Side chains at the interface of a nanobody and DifB

The surface this nanobody covers on DifB, a protein from Actinomycetota, consists mainly of beta strands and their connecting loops, and it mixes aromatic rings with acidic side chains. All the structures and effects described here are computed predictions rather than measurements, and real binding may differ.

Target sequence: MGNMEKLEAIVARLPEAARVDVEAWDGEPTFRVTNKSFVFADKAAAGISVKLPVEEAAAVVASDPGATPTGYGLGRHGWVSVEIGKRPTAARWREVEEWVRTSYTMVAPKRLARMVLEEEGQDSAVRTASTAAPRGDRR

Starting nanobody: EVQLVESGGGLVQAGGSLRLFCAASGFPVSKRDIAWLRQAPGKRREWVALITKDGKIEYADSVKDRFTISRDNAKNTVSLQMNSLKPEDTAIYFCARTFPGVITLWGQGTQVTVSS

Co-folded model of the target and the binder:
Amino acid sequence: MGNMEKLEAIVARLPEAARVDVEAWDGEPTFRVTNKSFVFADKAAAGISVKLPVEEAAAVVASDPGATPTGYGLGRHGWVSVEIGKRPTAARWREVEEWVRTSYTMVAPKRLARMVLEEEGQDSAVRTASTAAPRGDRR
Amino acid sequence: EVQLVESGGGLVQAGGSLRLFCAASGFPVSKRDIAWLRQAPGKRREWVALITKDGKIEYADSVKDRFTISRDNAKNTVSLQMNSLKPEDTAIYFCARTFPGVITLWGQGTQVTVSS
């Protein structure tokens, strides 16, 4: 499975997210929610740009040798450019998934972002339901 | 076969000037955003200058007023004039084709060394 297919699979789980190829840049891919980009990628998906909270972006840049604050003045707003390589490891893909989901919640309208966060909470509650007191589950 | 090839790097004394060139093949520089980035040993890579396909120009604060990016569409090149060079400008300089926030093509880099 190629990089773009894996990236698309991550995005496919996000409500109302879609790939949009930008003809003005020779079809370079973006991923958008309500027509706002939350991921920019090259065609091979060997590099991406994502939006993180500013302090989180700074931590990624400091710890990841392939990460740079995004140019175009976007780095001040938490955008990070990340080289993920031609054949990223499974661990690298888990990092990418976390970054893409975070970027989505930063960019999406509040209702859509909350759906993603509540989905995580429901998954967490289901996983822990056998060991914790009942919480009034509405599954 | 899409490529960016940098040239013009070298050794220069502090206070001196150097002009870097980036030759593109396989696509017109007039249709893409082109940037210069640099990386000093042990440091993270940083953006230096950007010229957009629409002709807008941005510089890093550390090089503003000393460096000038320009584009020659007839020669399909982008250049970086670097004046008043300082030892902290020592780095490998890369030309890159960009799409907002994403490097879609890297050059191989050219070394610039500024002696004190």

Numbering runs sequentially along each chain and follows no antibody scheme. At the start, the binder's CDR3 loop lies across target W25, F40 and their neighbours, while R32 in CDR1 pairs with target D26 and E28. Binder D33, L50, E58 and T98 gather around target Y72. Each variant makes one substitution in the reference, the best design so far, which is initially the starting nanobody.

K53L, in CDR2, is predicted to diminish binding. The lysine rests against target A24 and W25, whereas leucine only grazes them, perhaps because it is shorter. Hydrogen bonds appear from the binder's G101 backbone to target S49 and from binder W106 to target E83, but they apparently do not compensate, and the reference is unchanged.

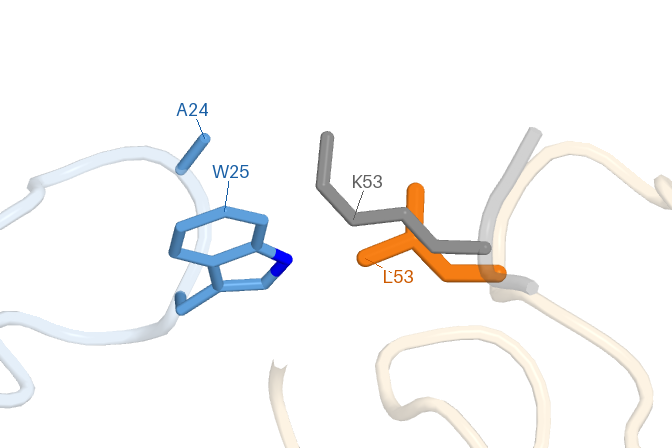
K53L beside target A24 and W25, with the old side chain in gray, the new one in orange and target residues in blue. Here and below, any dashes link polar atoms that lie close in one sampled model; the text follows the consensus of the predictions, so the two can differ.

F99P, in CDR3, is predicted to bind far worse. The phenylalanine sits among target V22, W25, E28, P29, T30 and F40, and with proline the nanobody cannot be placed reliably. Proline offers much less surface and restricts the backbone, and either could explain the loss.

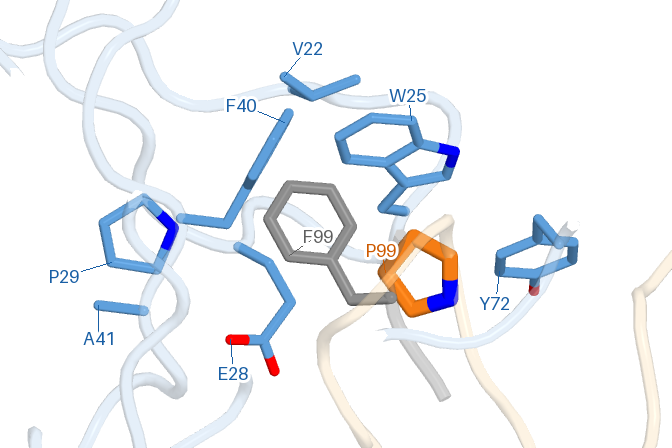
F99P with target residues including V22, W25, E28 and F40.

G101H, also in CDR3, ranks lower. The glycine backbone hydrogen bonds to target S81, while the histidine variant has no dependable modelled position. Glycine lets a backbone approach a surface closely, so an added ring may simply be in the way.

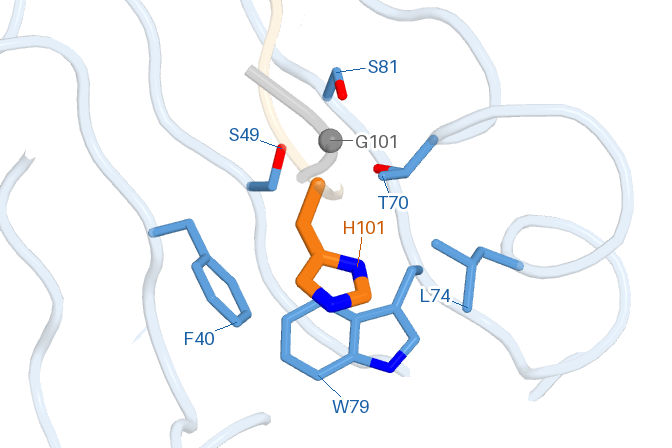
G101H with target residues including F40, S49, T70 and S81.

With I103K in CDR3, predicted affinity decreases sharply. The isoleucine only brushes target D42, and the lysine variant's placement is uncertain, so the contacts do not explain the result. Isoleucine may support the shape of the loop itself. A nearby acid is no guarantee that a positive charge will help.

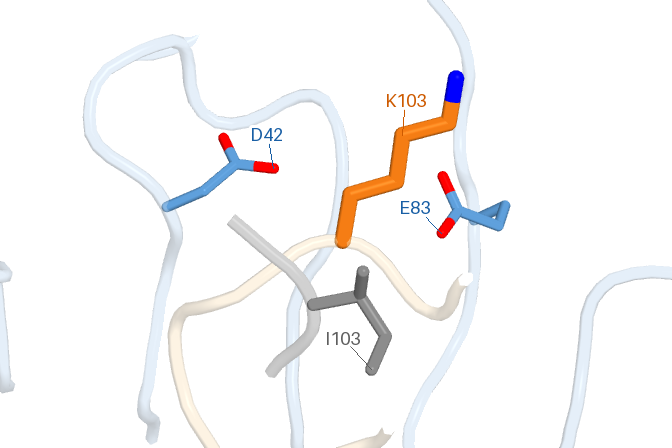
I103K with target D42 and E83.

T104S, in CDR3, is predicted to boost binding. Threonine lies against target E28 and D42, whereas serine, a methyl group smaller, keeps only a faint contact with E28. The backbones of binder T98 and G101 gain hydrogen bonds to target Y72 and S49 respectively, and binder V102 reaches target E28. Meanwhile, binder R32 loses its salt bridge to E28, and binder K53 leaves target A24 and W25. The smaller side chain may let CDR3 settle more comfortably. This variant becomes the reference.

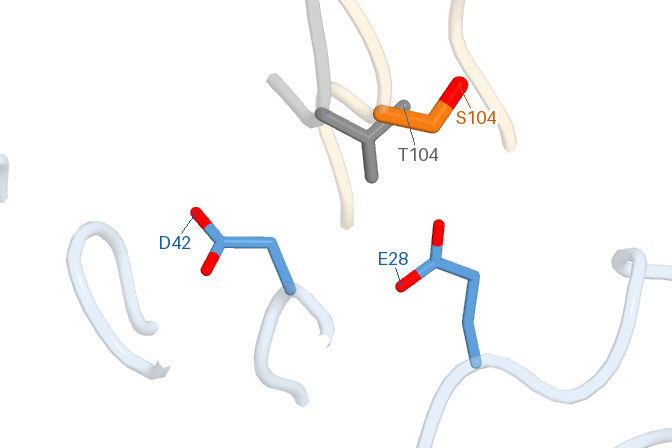
T104S with target E28 and D42.

V102A, in CDR3, is predicted to bind worse. Valine contacts target E28, F40, A41 and D42, but alanine only skims A41 and D42. Removing the two methyl groups probably leaves this patch underfilled, and valine stays.

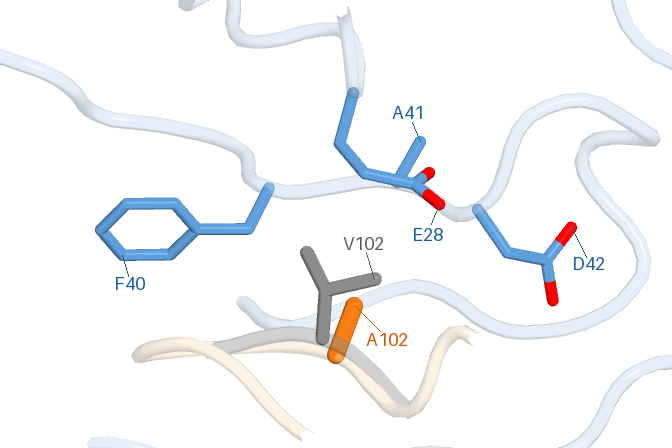
V102A with target E28, F40, A41 and D42.

G101L is predicted to be very damaging. In this reference the glycine backbone hydrogen bonds to target S49, and leucine yields no trustworthy arrangement of the complex. A nonpolar side chain is thus disfavored along with histidine, which suggests a lack of room.

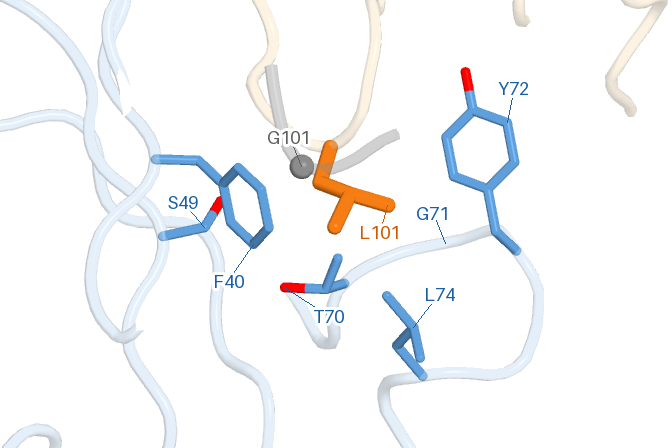
G101L with target residues including F40, S49, Y72 and L74.

G101S ranks far lower. The glycine's bond to target S49 again gives way to an uncertain placement. Since even a small polar side chain is costly, bulk may not be the whole explanation: the loop may need backbone angles that only glycine adopts easily.

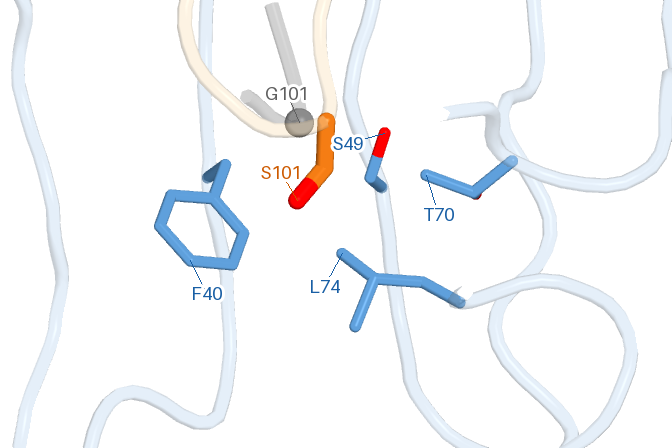
G101S with target F40, S49, T70 and L74.

With P100F in CDR3, predicted affinity increases. Proline touches target W25 and Y72. Phenylalanine keeps both, adds target F40, and makes backbone hydrogen bonds to target S49 and Y72. Its ring plausibly suits these aromatic neighbours, and replacing proline also frees a backbone NH. Elsewhere, binder R32 regains its salt bridge to target E28 and framework R45 forms one with target E83, while binder T98 and G101 lose their hydrogen bonds to Y72 and S49. P100F joins T104S in the reference.

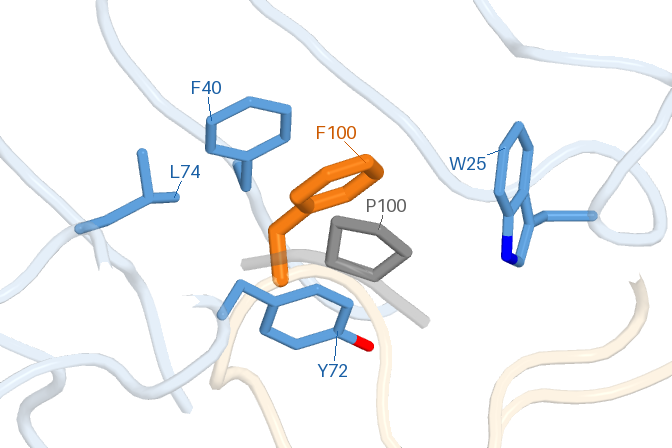
P100F with target W25, F40, Y72 and L74.

F99P, now made next to binder F100, is predicted to diminish binding greatly. In the reference, F99 covers target V22, W25, E28, T30 and F40, and the proline variant once more cannot be positioned with confidence. The neighbouring phenylalanine appears unable to stand in for it.

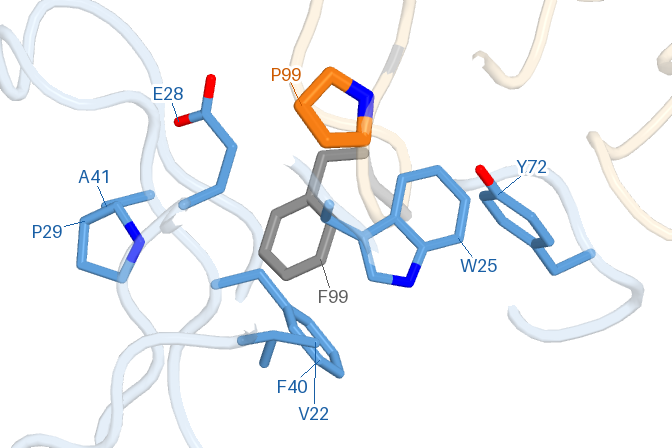
F99P in the F100 background, with target residues including V22, W25, E28 and F40.

V102I is predicted to bind far worse. Valine fits against target F40, A41, D42, G47, I48 and S49. Isoleucine retains all but S49, and binder T98 loses contact with target Y72. These modest changes hardly account for so large a drop, though the extra carbon may displace the loop. Taken with V102A, the result suggests a site closely matched to valine.

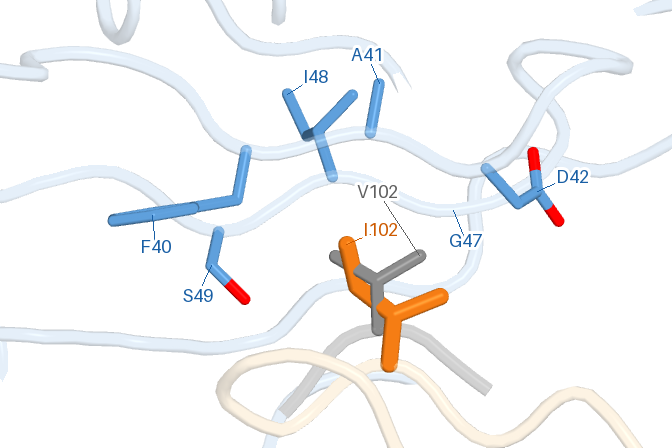
V102I with target F40, A41, D42, G47, I48 and S49.

R32N, in CDR1, is predicted to be strongly damaging. Arginine forms salt bridges with target D26 and E28 and lies along E28, whereas asparagine makes no lasting contact. Being shorter and neutral, it presumably lacks both the reach and the charge that this acidic pair favors.

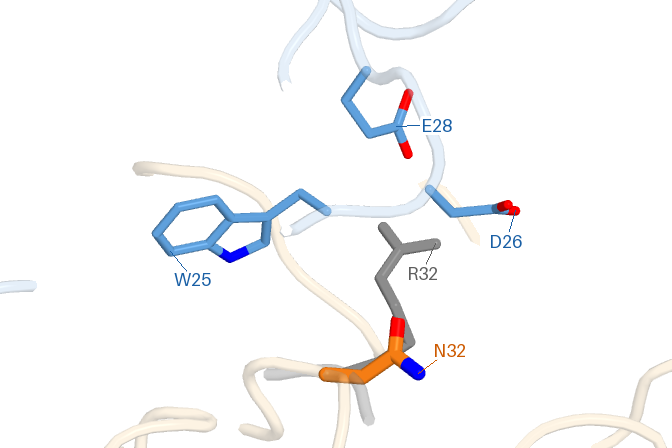
R32N with target W25, D26 and E28.

K53L, now made alongside F100 and S104, ranks higher. Lysine contacts target A24 and W25 in this reference, and leucine rests on W25, a reasonable partner for a nonpolar side chain. Binder R44 gains a hydrogen bond to the backbone of target D64, while binder E58 loses one to the backbone of target Y72. The same substitution ranks lower in the starting design, where leucine scarcely reaches W25, so the CDR3 changes may have altered how CDR2 meets the target. K53L is carried into the reference.

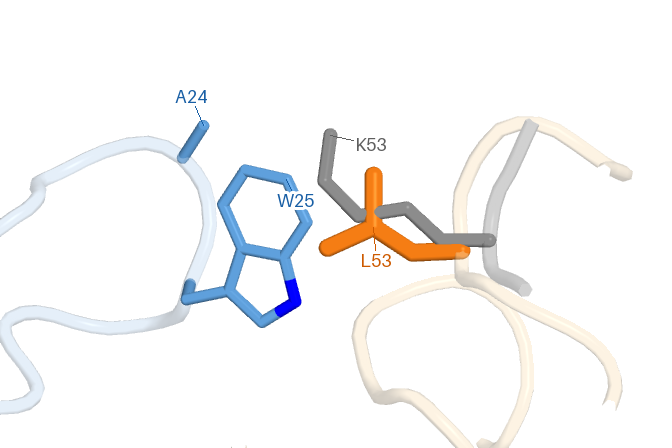
K53L in the F100 and S104 background, with target A24 and W25.

With R32E, predicted affinity decreases steeply. The salt bridges to target D26 and E28 vanish, and glutamate finds no stable partner, probably because like charges repel. The binder's framework W47 also loses its hydrogen bond to the backbone of target P69.

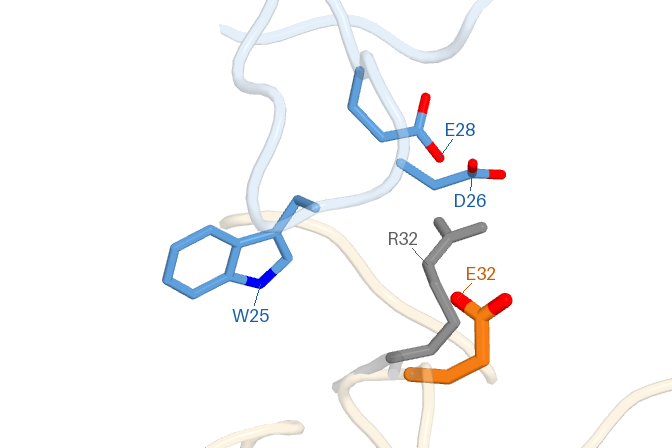
R32E with target W25, D26 and E28.

R32W ranks far lower. Tryptophan does lie against target W25, D26 and E28, but it cannot form arginine's salt bridges. Binder D33 also loses a hydrogen bond to target W25, and binder W47 its contact with target G71. Filling the space seems a poor replacement for complementing the charge.

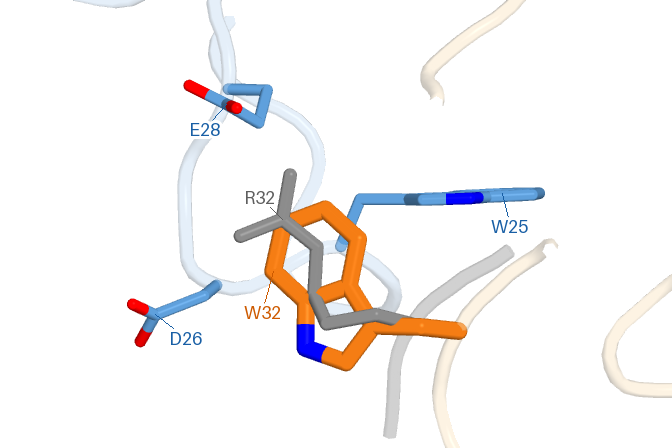
R32W with target W25, D26 and E28.

The best design overall carries K53L, P100F and T104S. It is predicted to bind far better than the starting nanobody, and its interface is modelled with confidence.

Final nanobody: EVQLVESGGGLVQAGGSLRLFCAASGFPVSKRDIAWLRQAPGKRREWVALITLDGKIEYADSVKDRFTISRDNAKNTVSLQMNSLKPEDTAIYFCARTFFGVISLWGQGTQVTVSS

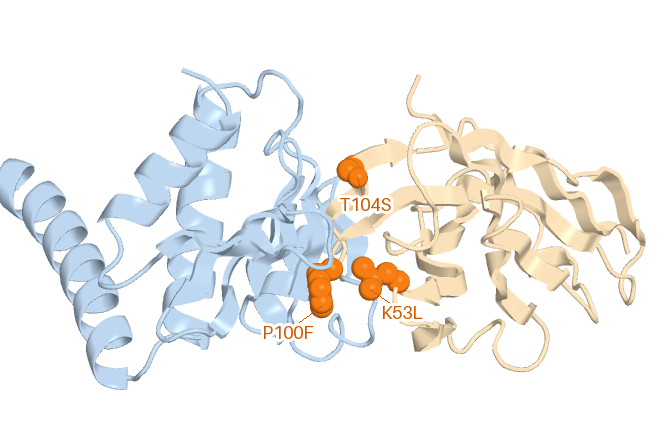
The final complex, with DifB in pale blue, the nanobody in pale orange and the side chains of L53, F100 and S104 as orange spheres.

The predictions favor a binder whose CDR3 carries the interface. They prefer phenylalanines at 99 and 100 against the target's aromatic W25, F40 and Y72, glycine at 101 with its backbone near target S81, and valine at 102 against the patch around target A41 and I48. In CDR1, they favor the long, positive arginine at 32 facing target D26 and E28. Serine is preferred to threonine at binder position 104, and leucine to lysine at 53 only in the design with the revised CDR3. Binder D33, L50, E58 and T98 surround target Y72, and framework R44, R45 and W47 add polar contacts, although no variant tests these positions.

In the binder, the predictions argue against proline at 99, adding a side chain at 101, shrinking or enlarging V102, replacing I103 with lysine, and putting a neutral or acidic residue at 32.